The target was single-stranded DNA-binding protein 2 from Cyanophyceae.

Target sequence: MNYINKVMLVGRCGQEPDLKFFESGAVKASISIAVRPPYRSEQALWFDLVAWGNQAEVIGNYVRKGTQIAITGEFGFDRWADKNSGTMRQKPVITINTIELLGSPRKEESTSTSAPNETQAVANANF

Starting antibody Fv, with heavy and light chains each numbered sequentially: VH: EVQLVQSGAEVKKPGSSVKVSCKASGGTFSKYYISWVRQAPGQGLEWMGGIKVISGTTNYAQKFQGRVTITADESTSTAYMELSSLRSEDTAVYYCARAEQGLIFYLESWGQGTLVTVSS VL: NFMLTQPHSVSESPGKTVTISCTRSSGDIGSGYVYWYQQRPGSAPTTVIYRDSNRPSGVPDRFSGSIDSSSNSASLTISGLKTEDEADYYCQSPGDILNHMVFGGGTKLTVL

Predicted structure:
Amino acid sequence: MNYINKVMLVGRCGQEPDLKFFESGAVKASISIAVRPPYRSEQALWFDLVAWGNQAEVIGNYVRKGTQIAITGEFGFDRWADKNSGTMRQKPVITINTIELLGSPRKEESTSTSAPNETQAVANANF
Amino acid sequence: EVQLVQSGAEVKKPGSSVKVSCKASGGTFSKYYISWVRQAPGQGLEWMGGIKVISGTTNYAQKFQGRVTITADESTSTAYMELSSLRSEDTAVYYCARAEQGLIFYLESWGQGTLVTVSS
Amino acid sequence: NFMLTQPHSVSESPGKTVTISCTRSSGDIGSGYVYWYQQRPGSAPTTVIYRDSNRPSGVPDRFSGSIDSSSNSASLTISGLKTEDEADYYCQSPGDILNHMVFGGGTKLTVL
């Protein structure tokens, strides 16, 4: 049986990473990246990424809005029941296996941690 | 909320060693990165090194490599910094500071400081 | 290795705005987050800004942080200056070696 589930992406982070620290000592980092598709699309594709343990620590310590990263990971879904409707919901999420920091945010604007909206992040994304 | 209490002031002779303790209360010690930062009289802050408590992994500033040893004891929630081969220029206030492991540069809580005086 | 250079001292009157700079000597200021610490006389430092511009709980919103890529610097801005703001201020960022830190030389703020 072959289980083949590998995603490889290069993109720029859209927002400051979200970090969660668990009682077990585990660290989870959540981040989104913008990837420009090769089809001459005017809009970037957005991917939600999650990392655990040492990879989450790297993200928390070094990754910021606009940082270019290369990742390998595994595609999956976060699933939950909607508390209001009871309907099962899901969100695609890539769990990071490896991360490489490729460069600093591009310098045309302030790098304030005040997150720009997604539209501005897409417009400023350069790969 | 998280408090760091350091050992008391010490007077040492040149060539000796000092070991400063830093006891954490509140929170979960195993989740911390503990940094040590010193401040000579009238001078700025100088990072010496730190320790990831859960793994015991240490990082030492190049200036102190070979003279500093940082350890942590989870059973007592206490970190230690030992500086050997003391010189008069090592006279300083030594601080411990606590960060979360994924935010090690955010020194969120600081100890009260420990004055170490090196004199002949 | 790089240095973080701060003015040795700054002064300003109560109610006014002061800006303390933190200039990185080599490499890009934007390659790592910048943190700011306040140290009142006789006291341990406390954090006033983390990750460039975020304030810890309890830090007044008159404290703000920013990054200026064109001057390769970070800035701490204190508006509505109060006498209690008189202190030494240090910037800090990750060093070139993994998990190492670099502090700026510190700035003495005097409130006249």
């Amino acid at each position: 049986m072959n289980y083949i589930n590998k995603v490889m992406l290069v993109g720029r982070c859209g927002q400051e990473p979200d970090l969660k620290f668990f009682e077990s000592g585990a660290v989870k980092a959540s981040i989104s990246i913008a990837v420009r598709p090769p089809y001459r699309s005017e809009q970037a594709l957005w991917f939600d990424l999650v990392a655990w343990g040492n990879q989450a620590e790297v993200i928390g310590n070094y990754v910021r809005k606009g940082t270019q990263i290369a990742i390998t990971g595994e595609f999956g879904f976060d699933r939950w029941a909607d508390k209001n409707s009871g309907t099962m919901r899901q969100k695609p999420v890539i769990t990071i296996n490896t991360i490489e920091l490729l460069g600093s945010p591009r310098k045309e604007e302030s790098t304030s941690t005040s997150a720009p909206n997604e539209t501005q992040a897409v417009a400023n994304a350069n790969f | 909320e998280v408090q760091l209490v350091q050992s008391g002031a010490e007077v040492k002779k040149p060539g000796s060693s000092v070991k400063v303790s830093c006891k954490a209360s509140g929170g979960t010690f195993s989740k911390y990165y503990i940094s040590w930062v010193r401040q000579a009289p009238g001078q700025g802050l100088e990072w010496m090194g730190g320790i990831k408590v859960i793994s015991g992994t240490t990082n030492y500033a190049q200036k102190f490599q070979g003279r500093v040893t940082i350890t942590a004891d989870e059973s007592t929630s206490t970190a230690y910094m030992e500086l050997s081969s003391l010189r008069s220029e090592d006279t300083a206030v030594y601080y411990c500071a606590r960060a979360e492991q994924g935010l090690i540069f955010y020194l969120e809580s600081w100890g009260q400081g420990t004055l170490v005086t090196v004199s002949s | 290795n790089f240095m973080l250079t701060q003015p040795h001292s700054v002064s300003e009157s109560p109610g006014k705005t002061v800006t303390i700079s933190c200039t990185r000597s080599s490499g890009d200021i934007g390659s790592g987050y910048v943190y700011w610490y306040q140290q009142r006389p006789g006291s341990a430092p406390t954090t006033v800004i983390y990750r460039d511009s975020n304030r810890p709980s309890g830090v007044p919103d008159r404290f703000s942080g920013s990054i200026d890529s064109s001057s390769n610097s970070a800035s701490l801005t204190i508006s509505g200056l109060k006498t209690e703001d008189e202190a030494d201020y240090y910037c800090q960022s990750p060093g070139d070696i993994l998990n190492h830190m670099v502090f700026g030389g510190g700035t003495k703020l005097t409130v006249l």

All structures and outcomes described here were computed predictions, with nothing measured in a laboratory.

## Design 1: two aromatic positions

Heavy F105L with light Y33T made the modelled interaction far weaker than in the starting design, which remained the baseline. Heavy Phe105 had rested against target Asn61 and Tyr62, while light Tyr33 lay against target Arg64 and hydrogen-bonded to Glu16 and the Val63 backbone. The variant could not be placed reliably. Smaller side chains probably covered this surface less well, though neither change was tested alone.

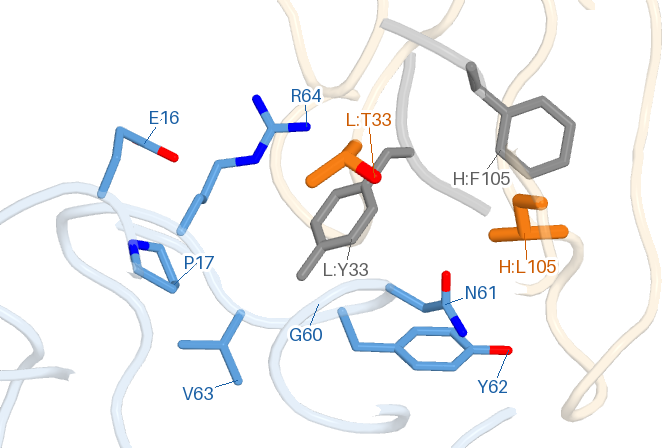
Light Y33T and heavy F105L near target Glu16, Asn61, Tyr62 and Arg64, with old side chains gray, new ones orange and target residues blue. Throughout, dashed lines are the polar contacts of just the one model drawn; the text follows the consensus of the predictions, so the two can differ.

## Design 2: a glycine and a proline

Heavy G102Q and light P94I left the modelled interaction about the same and were not kept. Heavy Gln102 preserved glycine's backbone hydrogen bond with target Asn61 and added packing against Val27 and Glu57. Light Ile94 met target Tyr62, as proline had. The binder shifted, however, and heavy Leu103 lost target Phe21, perhaps offsetting the added contact.

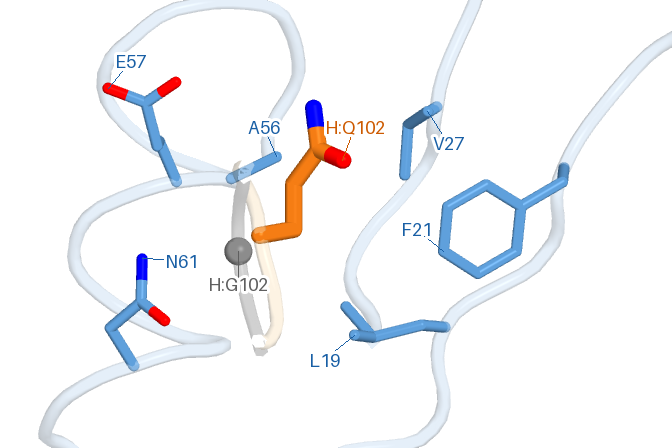
Heavy G102Q near target Val27, Glu57 and Asn61, with the old binder laid onto the new pose.

## Design 3: a shorter amide

With heavy Q101N and light S53T, the modelled interaction grew stronger, giving a new baseline. Heavy Gln101 had bonded through its backbone to target Asn61, whereas the shorter asparagine settled against target Phe21. Neighbouring contacts rearranged: heavy Leu103 reached target Gly60, and heavy Glu100 left Phe21. Light position 53 made no lasting contact in either form, which points to the heavy change without isolating it.

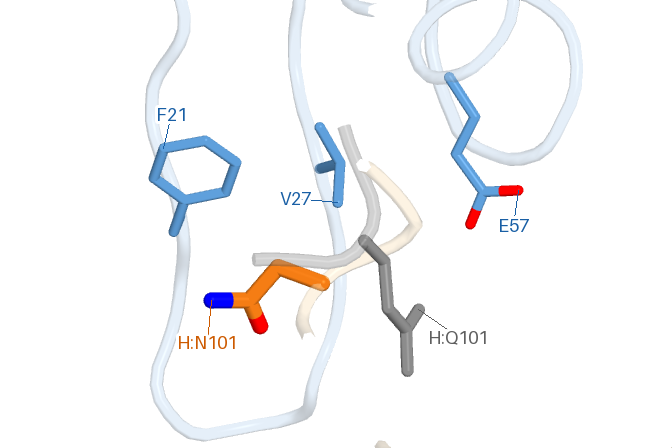
Heavy Q101N beside target Phe21, Val27 and Glu57.

## Design 4: a charge reversal

Heavy K31E weakened the modelled interaction and was dropped. In the baseline, heavy Lys31 donated a hydrogen bond to the backbone of target Glu23. Glutamate, unable to donate that bond, only grazed target Ser24 and Gly25. Its negative charge may also have been unwelcome near Glu23.

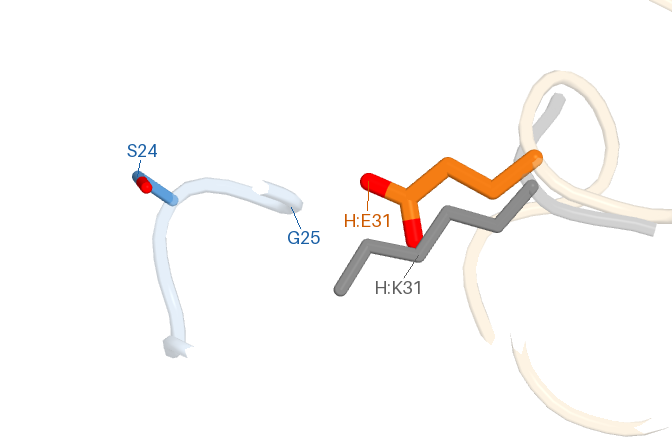
Heavy K31E near target Ser24 and Gly25, with the old binder laid onto the new pose.

## Design 5: a ring in the third light loop

Light P94Y alone gave a far weaker modelled interaction, so the baseline stood. Light Pro94 had nestled against target Tyr62, and no dependable pose emerged with tyrosine. Since isoleucine had been tolerated in design 2, the position may accept moderate aliphatic bulk but lack room for an aromatic ring.

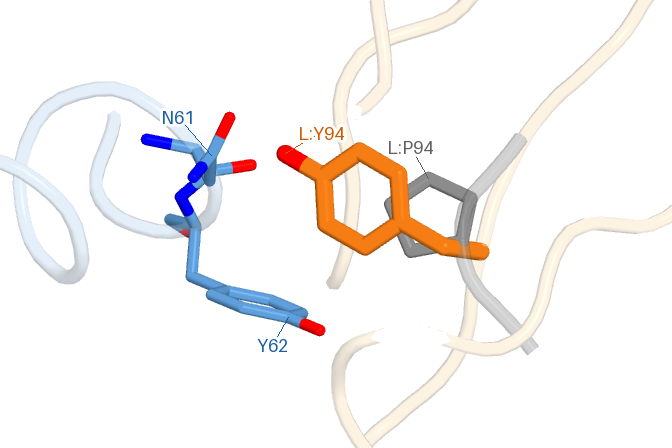
Light P94Y near target Asn61 and Tyr62, with the variant laid onto the earlier pose.

## Design 6: from acid to hydrocarbon

Heavy E100L strengthened the modelled interaction and was carried forward. Heavy Glu100 had no steady partner in the baseline, while leucine lay against target Phe21, a natural pairing of nonpolar surfaces. As the pose adjusted, heavy Asn101 moved from target Phe21 to Glu57, and heavy Leu103 left target Gly60. Target Glu23 gained a hydrogen bond from heavy Thr28 and a salt bridge with heavy Lys31, so part of the benefit may have arisen away from the change.

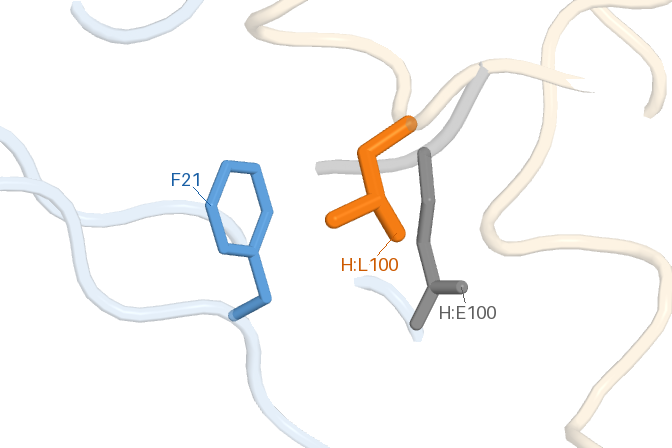
Heavy E100L beside target Phe21, with the old binder laid onto the new pose.

## Design 7: two longer side chains

Combining heavy L103Y with light D28E made no appreciable difference to the modelled interaction, and neither was retained. Heavy Tyr103 kept leucine's contacts with target Leu19, Phe21 and Asn61 and also reached Gly60. Light residue 28 merely brushed the target's tail with either acid. Elsewhere, light Arg51 lost a hydrogen bond to the target Gly60 backbone, possibly cancelling any gain.

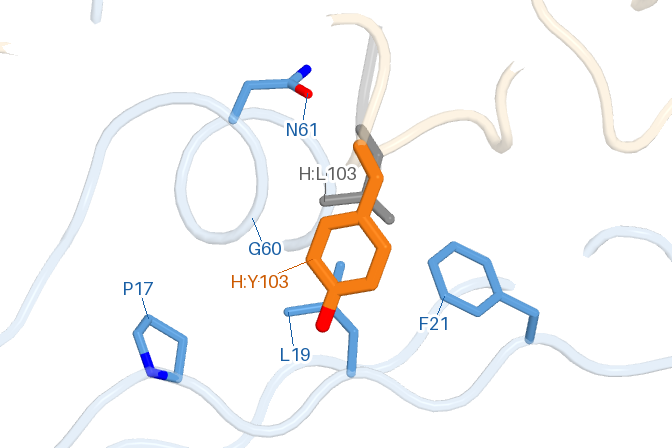
Heavy L103Y among target Leu19, Phe21, Gly60 and Asn61.

## Design 8: tyrosines at the helix

After heavy K52Y and G102Y, the modelled interaction was much weaker, and the baseline held. Heavy Lys52 had formed a salt bridge with target Glu57 and a hydrogen bond to Asn54, while heavy Gly102 bonded backbone to backbone with target Asn61. No trustworthy pose was obtained. Lost charge pairing, crowding against the target helix, or both could have been responsible.

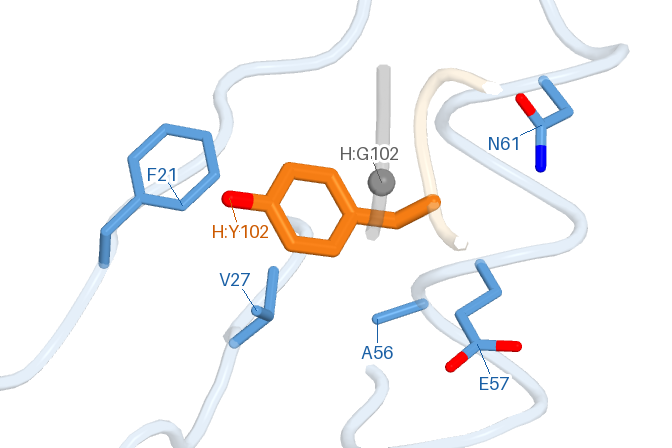
Heavy G102Y near target Phe21, Val27, Glu57 and Asn61.

## Design 9: an imidazole

Heavy I104H led to a weaker modelled interaction and was set aside. The backbone hydrogen bond to target Asn61 survived, but isoleucine's packing against that residue disappeared as the pose shifted. The flat, more polar histidine apparently fitted less well than a branched hydrocarbon.

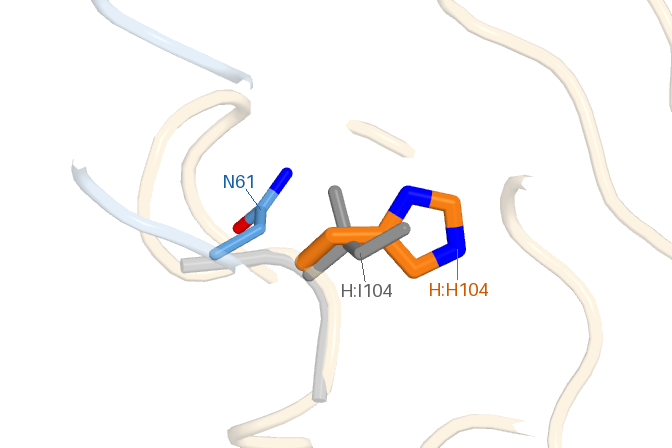
Heavy I104H beside target Asn61.

## Design 10: the first loop of each chain

Heavy S30L and light G32D produced a stronger modelled interaction, and both entered the baseline. Light Asp32 retained glycine's backbone hydrogen bond to target Arg64 and added a salt bridge with Arg106. Heavy Leu30, like serine before it, only skimmed the target near Ser24. In the shifted pose, heavy Ile54 met target Gly25, and heavy Asn59 and the Tyr60 backbone bonded to target Glu109. The new charge pair is a plausible contributor, although the changes were not separated.

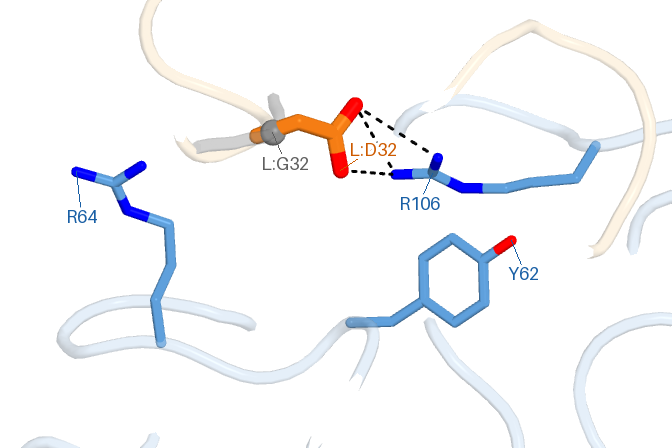
Light G32D near target Tyr62, Arg64 and Arg106, with the old binder laid onto the new pose.

## Design 11: adjacent rings

Heavy G102H together with L103W sharply weakened the modelled interaction, leaving the baseline in place. Both positions kept their backbone bonds to target Asn61. Heavy His102, however, took over the target Leu19 and Phe21 patch formerly covered by leucine, while heavy Trp103 lay against target Gly60. The bonds from heavy Thr28 and Lys31 to target Glu23 vanished, suggesting that the rings were accommodated at their expense.

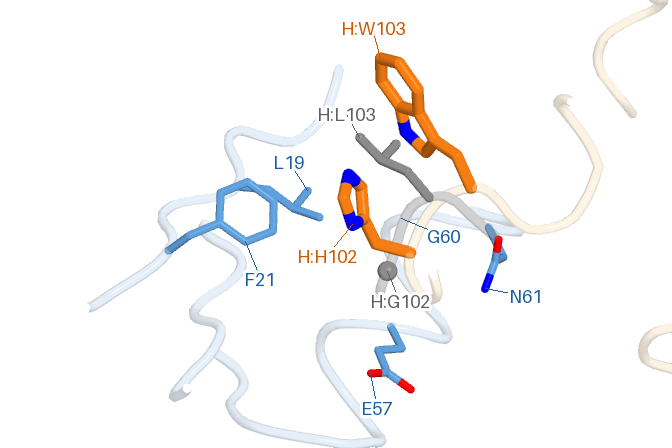
Heavy G102H and L103W among target Leu19, Phe21, Gly60 and Asn61.

## Design 12: another tyrosine pair

Pairing heavy K52Y with L103Y left the modelled interaction far weaker, and the pair was discarded. Heavy Tyr52 touched target Glu57 and bonded to Asn61, but lacked lysine's salt bridge and its bond to Asn54. Bonds to target Arg106 and Glu109 were lost elsewhere. Heavy Tyr103 made the same contacts as in design 7, where it was tolerated, so replacing the lysine was the likelier cause.

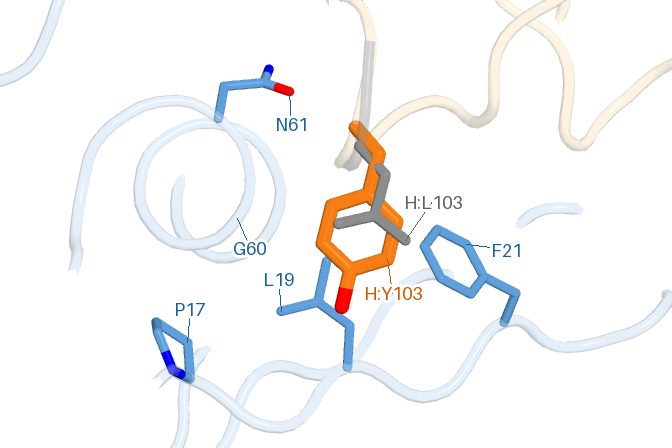
Heavy L103Y near target Pro17, Leu19, Phe21 and Gly60.

## Design 13: a lysine and a serine

With heavy T28K and I104S, the modelled interaction became much weaker, and neither change was kept. Heavy Lys28 bonded to the target Ser24 backbone in place of threonine's partner, Glu23, which also lost its salt bridge with heavy Lys31. Heavy Ser104 exchanged isoleucine's packing against target Asn61 for an additional hydrogen bond. Either loss could have mattered.

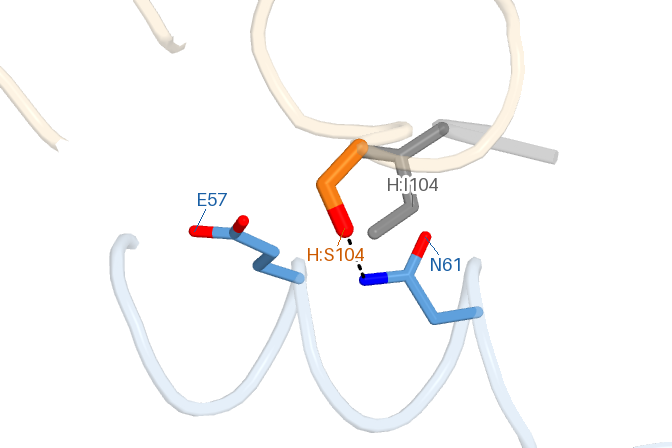
Heavy I104S beside target Glu57 and Asn61.

## Design 14: a proline and a lysine

Heavy N101P and light D32K greatly weakened the modelled interaction, so the baseline was retained. Heavy Pro101 gave up asparagine's contact with target Glu57 and scarcely reached Phe21 and Val27. Light Lys32 lost both the backbone bond to target Arg64 and the salt bridge with Arg106. Repulsion from these arginines and proline's constraint on the heavy loop are both reasonable explanations.

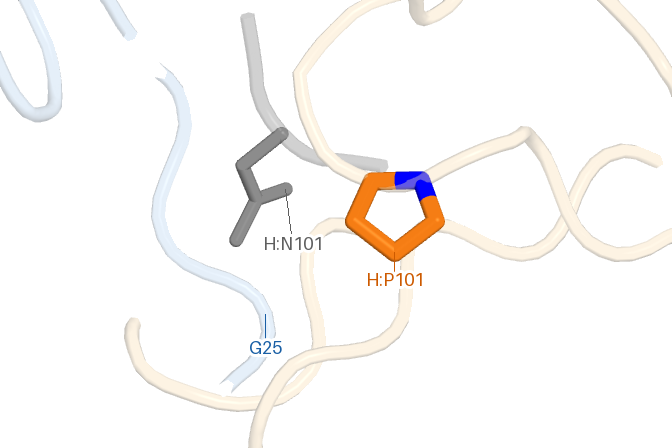
Heavy N101P and target Gly25, with the old binder laid onto the new pose.

## What the predictions favored

Design 10 was the best overall, carrying heavy S30L, E100L and Q101N with light G32D and S53T. Its interface was confidently predicted, and its modelled interaction was far stronger than at the start.

Final sequence: VH: EVQLVQSGAEVKKPGSSVKVSCKASGGTFLKYYISWVRQAPGQGLEWMGGIKVISGTTNYAQKFQGRVTITADESTSTAYMELSSLRSEDTAVYYCARALNGLIFYLESWGQGTLVTVSS VL: NFMLTQPHSVSESPGKTVTISCTRSSGDIGSDYVYWYQQRPGSAPTTVIYRDTNRPSGVPDRFSGSIDSSSNSASLTISGLKTEDEADYYCQSPGDILNHMVFGGGTKLTVL

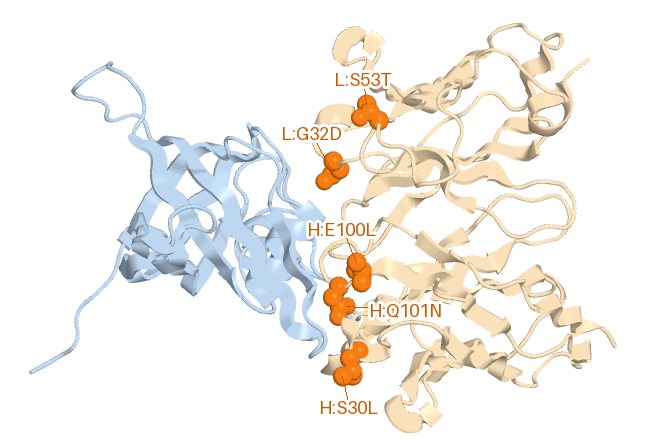
The final complex, with the target pale blue, the binder pale orange and side chains that differ from the start as orange spheres.

The predictions favored a largely nonpolar third heavy loop: Leu100 and Leu103 over the target's Leu19 and Phe21 patch, and heavy Ile104 and Phe105 against target Asn61 and Tyr62, with backbone hydrogen bonds to Asn61. Around this core they favored complementary charges, with heavy Lys31 and Lys52 facing target Glu23 and Glu57, and light Asp32 and Asp52 facing target Arg106 and Arg64. Heavy Thr28 and light Tyr33 supplied hydrogen bonds to target Glu23 and Glu16.

Single changes argued against an acid at heavy 31 or 100, histidine at heavy 104 and tyrosine at light 94. Paired changes warned, less specifically, against replacing heavy Lys52, placing rings at heavy 102, making light 32 positive, or shrinking heavy Phe105 and light Tyr33.